Part of the surface of the eukaryotic large ribosomal subunit protein eL30 poses a mixed chemical problem. Greasy leucine and phenylalanine side chains lie among positively charged lysines and arginines, so a binder has to cover the former while leaving the latter with water or polar partners. The binder here is a nanobody, whose binding loops are called CDR1, CDR2 and CDR3.

Target sequence: MAPAAKPQVKKNAENINSRLSMVMKTGQYVLGYKQTLKSLLNGKAKLVIIANNTPPLRKSEIEYYAMLAKTGVHHYNGNNIELGTACGRLFRVCTLAVTDAGDSDIILSVPSESA

Starting nanobody: EVQLLESGGGEVQPGGSLRLSCAASGFTFRYADMSWYRQAPGKQREWVSTITPIGSTSYAESVKGRFTISRDNAKNTLYLQMSSLRAEDTAVYYCAAKVWWPVDDWGDVVESYEYWGQGTLVTVKP

In silico complex, binder last:
């Protein structure tokens, strides 16, 4: 039986990529800062993910609205290219919101800061 | 103008095979999640299969192991290979696209659009 080891930063990124893939297959989501902000304002966002190279003003604004909506924010351990690839896209994604996790356990399993 | 033109439908005996095609134009095909849906007479349209831009596939439980979705981004064409066909597979099959368009280079603004084809009839004789 493998011990319950603390996840490494790289290991967490790998795990979240798999969970994101399941959201992309079976869940509902929006991509990009503008759509993410709308989903927070409409109360539909269940989890927000922000790439590590997101401009500080954009990051702060999303964190503020996530706090108001009581929606968790996960700071992805990768840039907007890596996040876009994790979403199965051929383009950059700086921010996304999961609105329905589908068969993914991403909301329960991914570390996030409650806002 | 966006067009999704399905073809390949027809009559087939139980246990037979058909290959559906969907020719796409008017949008950036490689940015689209491509899907097949079907609607039997008197029933609601149901999801059949989806393939993402990078080739990840998913299937409704009723068709797993019998249907294979694929895409050719160079030809802007979506395919559905259907085998071991059953009477319950009789339906109009629709091609659908959900296009995720990156408005900017940074990934700040990504829009989505949905498009539907007119359908192609598949009849599996009893």
């Amino acid at each position: 039986m493998a011990p319950a080891a603390k996840p490494q930063v790289k290991k967490n990124a790998e795990n979240i990529n798999s969970r994101l893939s399941m959201v992309m297959k079976t869940g509902q989501y929006v991509l990009g800062y503008k759509q993410t902000l709308k989903s927070l304002l409409n109360g539909k966002a269940k989890l927000v993910i922000i790439a590590n190279n997101t401009p500080p003003l954009r990051k702060s604004e999303i964190e503020y609205y996530a706090m108001l909506a009581k929606t968790g924010v996960h700071h992805y351990n990768g840039n907007n290219i890596e996040l876009g690839t994790a979403c199965g896209r051929l383009f950059r994604v700086c921010t996304l919101a999961v609105t329905d996790a589908g068969d993914s356990d991403i909301i329960l399993s991914v570390p996030s800061e409650s806002a | 103008e966006v067009q999704l033109l399905e073809s390949g439908g027809g009559e087939v005996q139980p246990g037979g095979s058909l290959r559906l095609s969907c020719a796409a134009s008017g949008f950036t095909f490689r940015y689209a999640d491509m899907s097949w849906y079907r609607q039997a007479p008197g029933k609601q349209r149901e999801w059949v299969s989806t393939i993402t831009p990078i080739g990840s596939t998913s299937y409704a439980e009723s068709v797993k192991g019998r249907f294979t979705i694929s895409r050719d981004n160079a030809k802007n064409t979506l395919y559905l290979q259907m085998s071991s066909l059953r009477a319950e597979d009789t339906a109009v099959y629709y091609c659908a696209a959900k296009v995720w368009w990156p408005v900017d280079d940074w990934g700040d603004v990504v829009e989505s659009y949905e498009y539907w084809g007119q359908g192609t009839l598949v009849t599996v004789k009893p």

All structures and changes in binding described here are computed, and none is measured in a laboratory. Residues are numbered sequentially along each chain, not by an antibody scheme. Each variant makes one or two swaps in the best nanobody so far, called the reference, and is compared with it.

Does the pair G107F and V110A favour binding or disfavour it?

Result: It is predicted to disfavour binding, so the starting design remains the reference. There, in CDR3, Gly107 forms a backbone hydrogen bond with target Cys94, and Val110 rests against target Leu31 and Phe91. The variant cannot be placed reliably on the target. Crowding by phenylalanine and poorer coverage by alanine are both plausible causes.

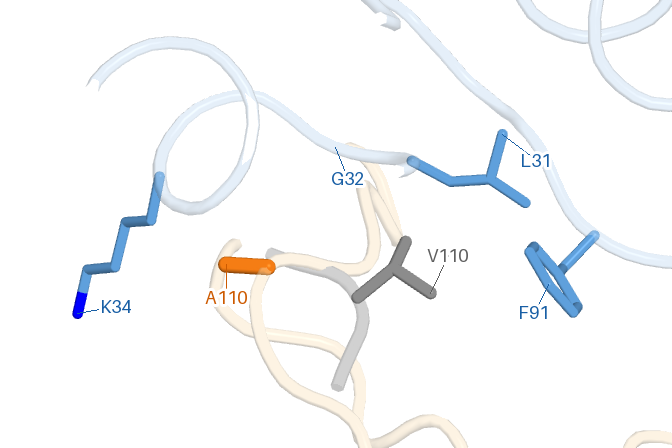
V110A with target Leu31, Gly32, Lys34 and Phe91; in close-ups the old side chain is gray, the new one orange and target residues blue. The close-ups each come from a single predicted structure, whose polar contacts are dashed; only those that persist from model to model count as bonds in the text.

True or false: W100Y with Y113P would boost affinity for the target?

Result: True, predicted affinity rises, and both swaps carry forward. In CDR3, Tyr100 keeps tryptophan's contacts with target Leu31, Arg89 and Phe91 but gives up Tyr29. Position 113 has no lasting target contact before or after. Elsewhere, binder Ile54 reaches target Leu90, binder Trp106 gains a backbone hydrogen bond to target Arg58, and binder Asp108 forms a salt bridge with target Lys34. The smaller ring or the stiff proline may help the loop settle.

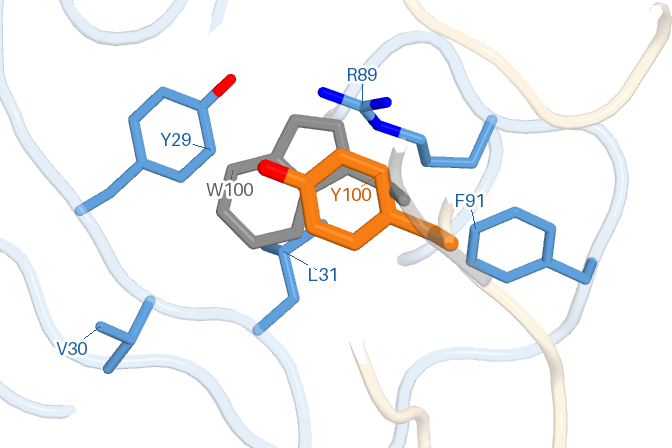
W100Y with target Tyr29, Val30, Leu31, Arg89 and Phe91.

Should we worry about what R30L does to binding?

Result: No, it is expected to enhance binding, and it joins the reference. Both arginine and leucine at this CDR1 position lie against target Leu90. Leucine probably suits that greasy neighbour better, and it removes a positive charge near an already positive surface.

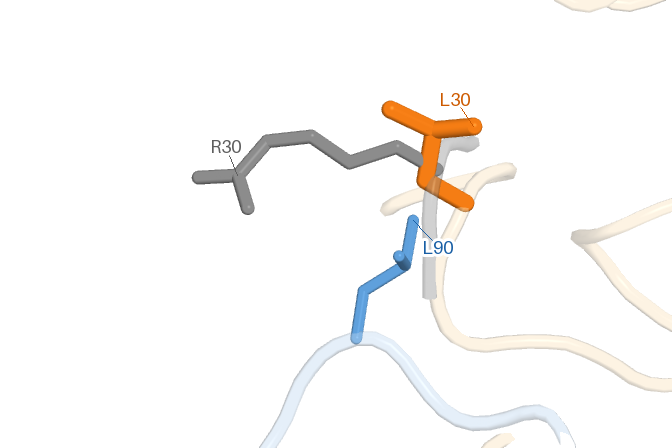
R30L beside target Leu90.

Does Y31A lose or gain affinity relative to the reference?

Result: It loses predicted affinity and is set aside. Tyr31 in CDR1 presses against target Phe91, which alanine only grazes, and binder Pro102 also loses its contact with that ring. The tyrosine seems to help enclose Phe91 in a way that a methyl group cannot.

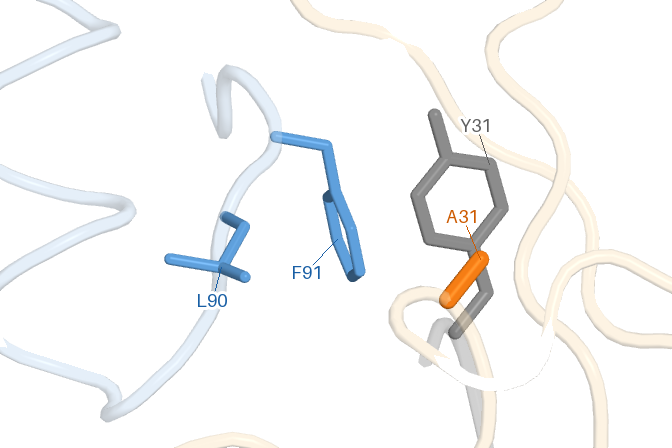
Y31A with target Leu90 and Phe91.

What verdict would you give S56D with V109W?

Result: Strongly unfavourable; computed binding falls sharply, and neither swap is kept. In the reference, Ser56 in CDR2 just brushes target Lys25, while Val109 in CDR3 sits against target Leu31 and Phe91. No dependable bound arrangement emerges for the variant. Tryptophan may be too bulky for valine's place, though the new aspartate could also contribute.

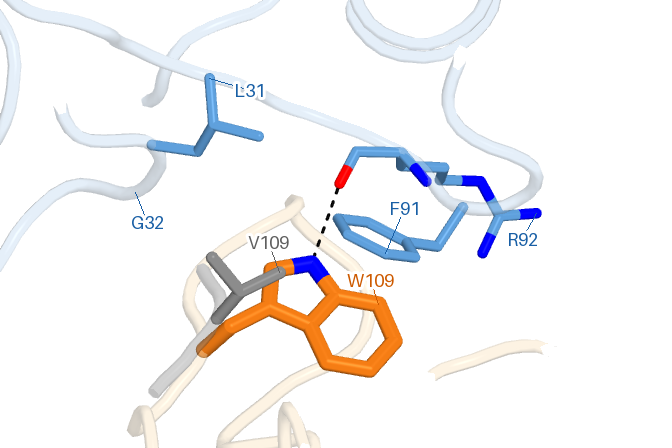
V109W with target Leu31, Gly32, Phe91 and Arg92.

Does the variant with I54T and Y100V bind more tightly than the reference?

Result: No, modelled binding is weaker, and the reference stands. Thr54 in CDR2 still meets target Gly88 and Leu90. Val100 touches target Arg89 and Phe91, whereas tyrosine in this reference covers Leu31 and Phe91. Binder Trp106 loses a backbone hydrogen bond to target Asn80, and binder Asp108 its salt bridge to target Lys34. Both swaps remove nonpolar surface, so either could be responsible.

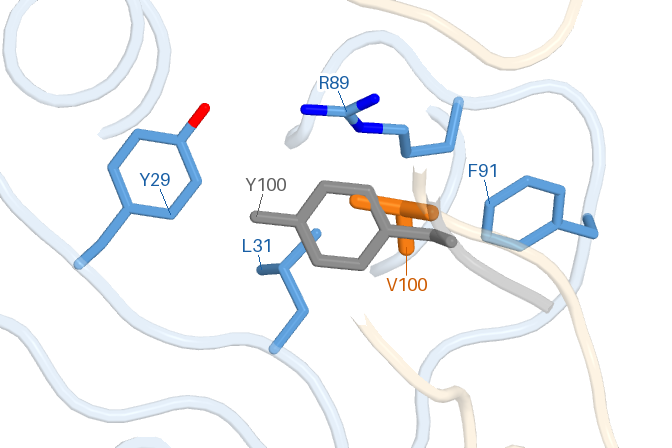
Y100V with target Tyr29, Leu31, Arg89 and Phe91.

Does T57W favour binding or disfavour it?

Result: Neither, it seems; predicted binding is about the same, and threonine stays. Thr57 in CDR2 scarcely reaches target Lys25, and tryptophan finds no consistent partner. A large side chain presumably adds little when it has nothing to lie against.

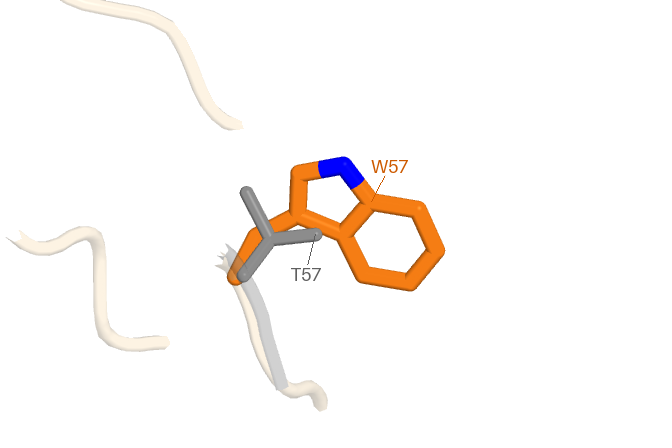
T57W, with no target residue close enough to be drawn.

True or false: V109A would raise the binder's affinity?

Result: False; computed affinity drops, and valine is retained. Its close fit against target Leu31 and Phe91 gives way to glancing contacts with these residues, Gly32 and Gln35. The links from binder Trp106 to target Asn80 and from binder Asp108 to target Lys34 also disappear. Alanine appears too small to seat this stretch of CDR3.

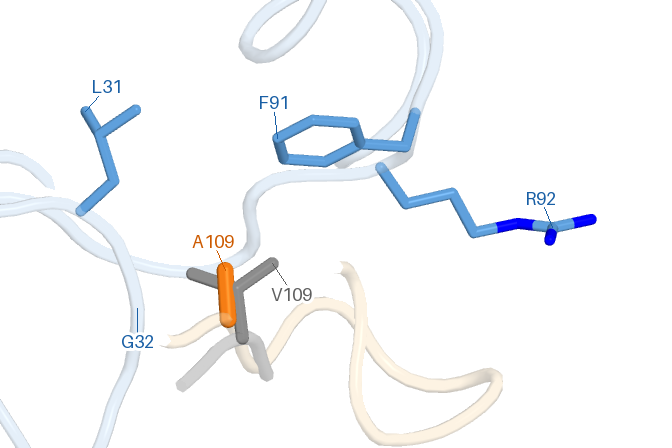
V109A with target Leu31, Gly32, Phe91 and Arg92.

Should we worry about the effect of P102W on binding?

Result: Yes, binding is predicted to worsen greatly, and the swap is dropped. Pro102 in CDR3 leans on target Phe91, while the tryptophan variant has no trustworthy placement. Proline is compact and restricts the backbone, so the swap may both crowd the contact and reshape the loop.

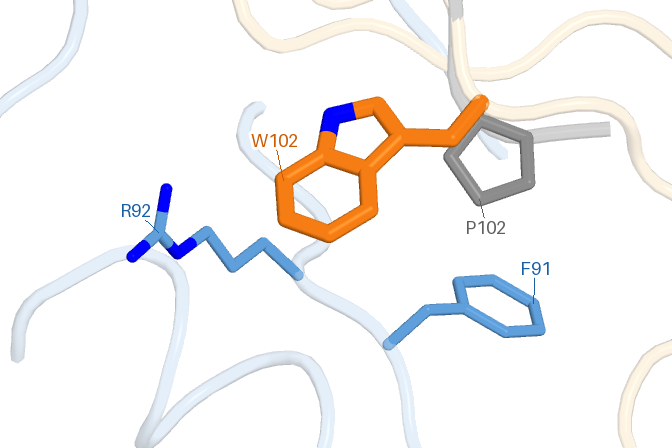
P102W with target Phe91 and Arg92.

Does T52N lose or gain affinity against the reference?

Result: It gains predicted affinity and becomes the new reference. Threonine and asparagine at this CDR2 position both only skim target Gly88, so the local contacts do not explain the gain. Binder Val109 now also meets target Gly32, which may reflect a small shift in how the nanobody sits.

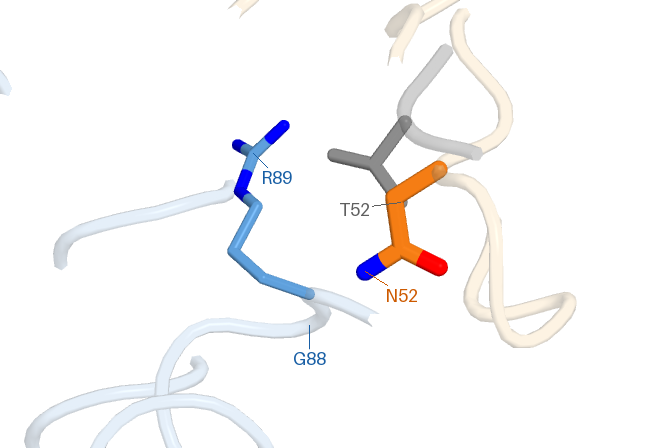
T52N with target Gly88 and Arg89.

What is your verdict on L30M together with N52S?

Result: Unfavourable; modelled binding goes down, so Leu30 and Asn52 stay. Methionine still lies against target Leu90 and serine still skims target Gly88, but binder Val109 loses its contact with target Gly32. Methionine's flexibility or serine's shorter reach might matter, and this variant cannot separate them.

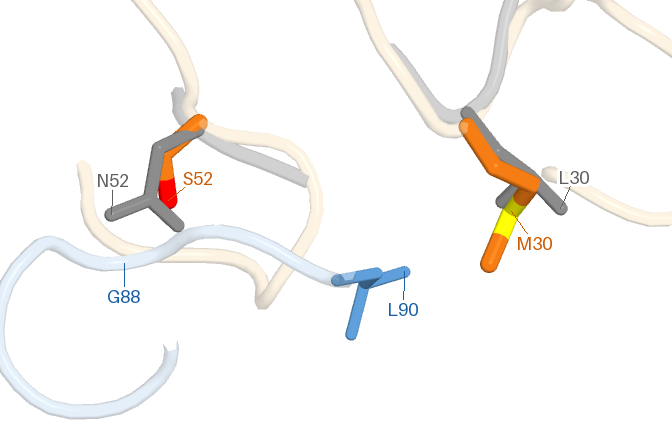
L30M and N52S with target Gly88 and Leu90.

Does the V109I variant hold the target more tightly than the reference?

Result: No, predicted binding is far weaker, and valine remains. Isoleucine touches the same target residues, Leu31, Gly32 and Phe91, so the contacts alone do not account for the loss. Taken with the alanine and tryptophan variants, this suggests a space that fits valine with little room for an extra carbon.

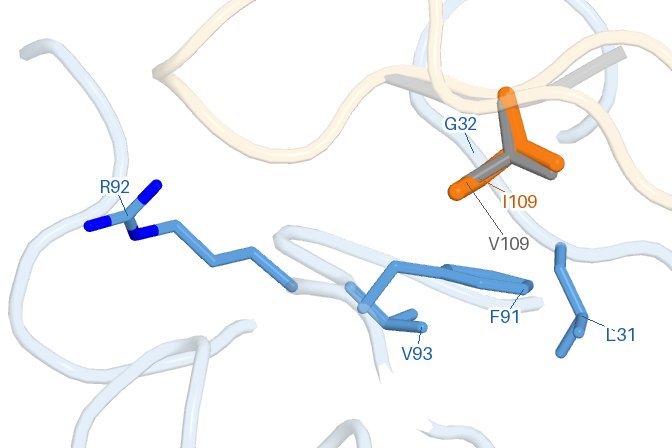
V109I with target Leu31, Gly32, Phe91, Arg92 and Val93.

Does G107Q work for binding or against it?

Result: Against it, by prediction, and glycine is kept. The backbone hydrogen bond to target Cys94 is replaced by one to Tyr33, and glutamine touches and hydrogen-bonds to target Arg58. Binder Asp104 shifts its salt bridge from target Arg58 to Lys34, which binder Asp108 now also touches. Binder Trp106 moves from target Pro55 to Arg92, and binder Tyr100 leaves target Leu31. A side chain here seems to force a less suitable arrangement of CDR3, despite the new contacts.

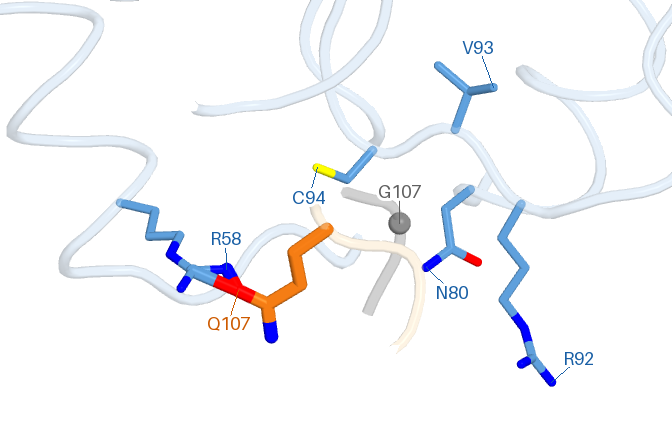
G107Q with target Arg58, Asn80, Arg92, Val93 and Cys94.

True or false: I54G would increase affinity for eL30?

Result: False; expected affinity falls, and the reference is unchanged. Binder Ile54 covers target Gly88 and Leu90, whereas glycine offers only a backbone hydrogen bond to Gly88. Binder Val109 also slips off target Gly32. The new bond apparently does not repay the lost nonpolar contact.

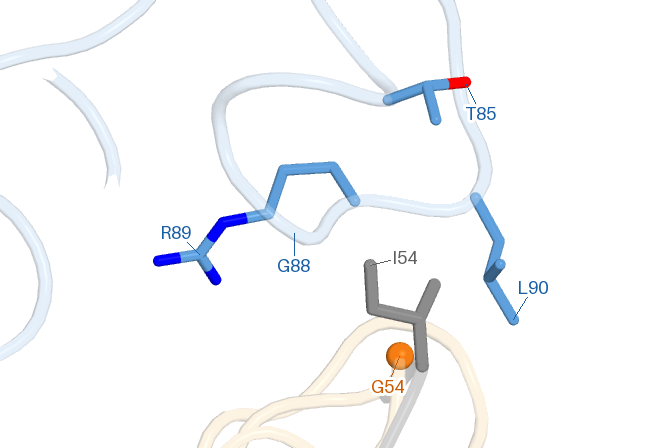
I54G with target Thr85, Gly88, Arg89 and Leu90.

Should we worry about how P102G with W106D affects binding?

Result: Yes, computed binding is much worse, and both swaps are discarded. In the reference, Pro102 meets target Phe91, while Trp106 rests on target Pro55 and makes a backbone hydrogen bond to target Arg58. The variant's position is too uncertain to assign contacts. Losing proline's stiffness, tryptophan's broad surface or both could unsettle CDR3.

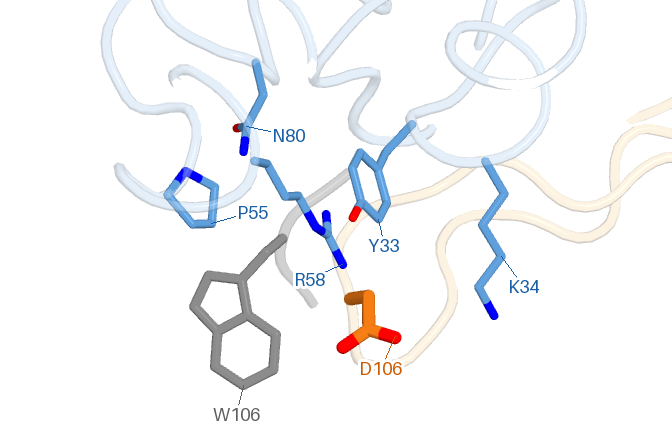
W106D, with the variant laid onto the reference's pose, and target Tyr33, Lys34, Pro55, Arg58 and Asn80.

Is affinity lost or gained with W106P?

Result: The prediction is a loss, so tryptophan stays. Proline lies against target Arg92 in place of tryptophan's contacts with Pro55 and Arg58. Binder Asp108 picks up target Lys34, but binder Tyr100, Asp104 and Gly107 lose their respective links to target Leu31, Arg58 and Cys94. Proline's smaller surface and constrained backbone probably disturb the surrounding loop.

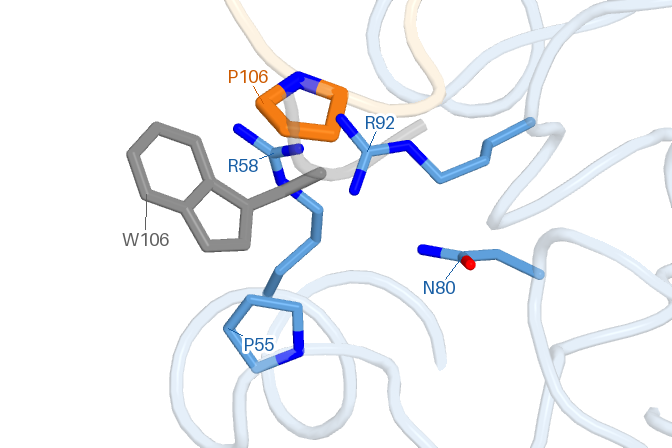
W106P with target Pro55, Arg58, Asn80 and Arg92.

How would you judge S58Y for binding the target?

Result: Unfavourable; predicted binding declines, and serine is kept. Ser58 in CDR2 sits against target Lys25, and tyrosine keeps that contact while adding target Met24. The contacts give no clear reason for the decline, but they show that touching more of the target need not help.

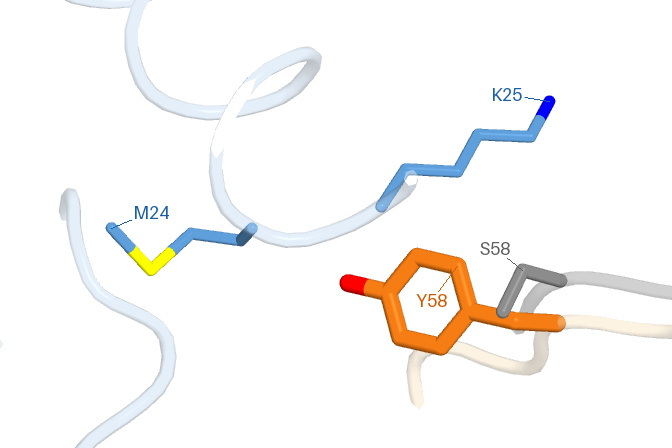
S58Y with target Met24 and Lys25.

Does the variant with I54L and S58M bind more tightly than the reference?

Result: No, modelled binding is essentially unchanged, and neither swap carries forward. Leu54 preserves the contacts with target Gly88 and Leu90 and adds Thr85, while Met58 meets target Lys25 as serine does. Leucine looks like a reasonable substitute for isoleucine, although opposing effects of the two swaps could cancel.

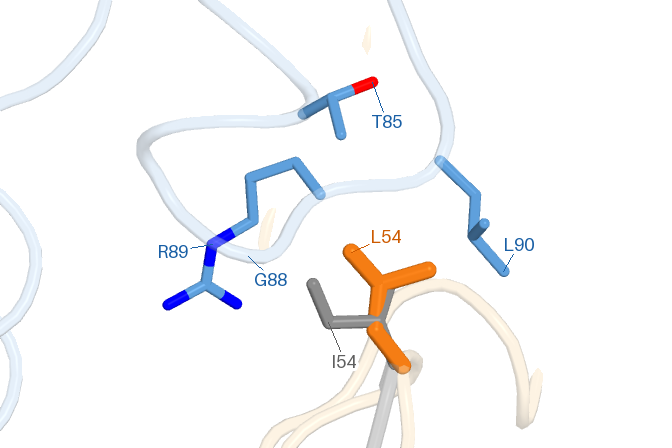
I54L with target Thr85, Gly88, Arg89 and Leu90.

The best design in the series carries R30L, T52N, W100Y and Y113P. It is predicted to bind far better than the starting nanobody, and its interface is modelled with confidence.

Final nanobody: EVQLLESGGGEVQPGGSLRLSCAASGFTFLYADMSWYRQAPGKQREWVSTINPIGSTSYAESVKGRFTISRDNAKNTLYLQMSSLRAEDTAVYYCAAKVYWPVDDWGDVVESPEYWGQGTLVTVKP

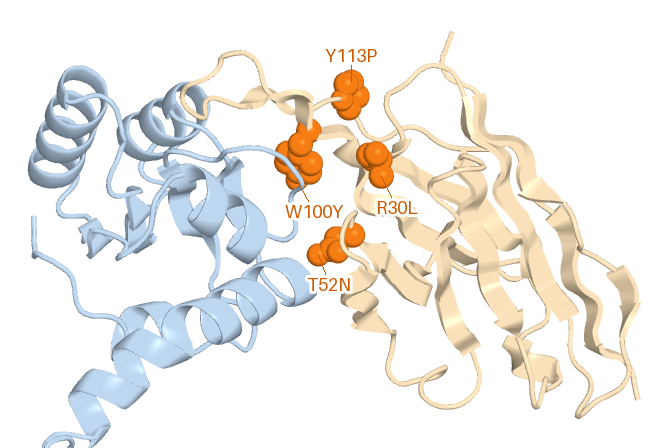
The whole final complex, with the target pale blue, the binder pale orange and the side chains that differ from the start as orange spheres.

For this target, the predictions favour closely fitted nonpolar contacts around its Leu31, Leu90 and Phe91. Binder Tyr31, Tyr100, Pro102 and Val109 surround target Phe91, calling for aromatic rings at 31 and probably 100, a compact proline at 102, and valine in particular at 109. Binder Leu30, Pro53 and Ile54 cover target Leu90, with branched hydrocarbon side chains favoured at 30 and 54. Asparagine is preferred at binder position 52, though the reason is unclear.

The predictions also favour preserving the shape of CDR3, which serves the polar side of the site. Its acidic Asp104 pairs with target Arg58, its broad Trp106 covers target Pro55, its Gly107 bonds to the backbone of target Cys94, and its Asp108 bonds to the backbone of target Tyr33 and Lys34. From CDR1, Asp33 meets the charge of target Arg89. The changes to avoid in the binder are adding a side chain at 107, resizing Val109, replacing Pro102 or Trp106, stripping the side chains from 31 or 54, and placing tyrosine at 58.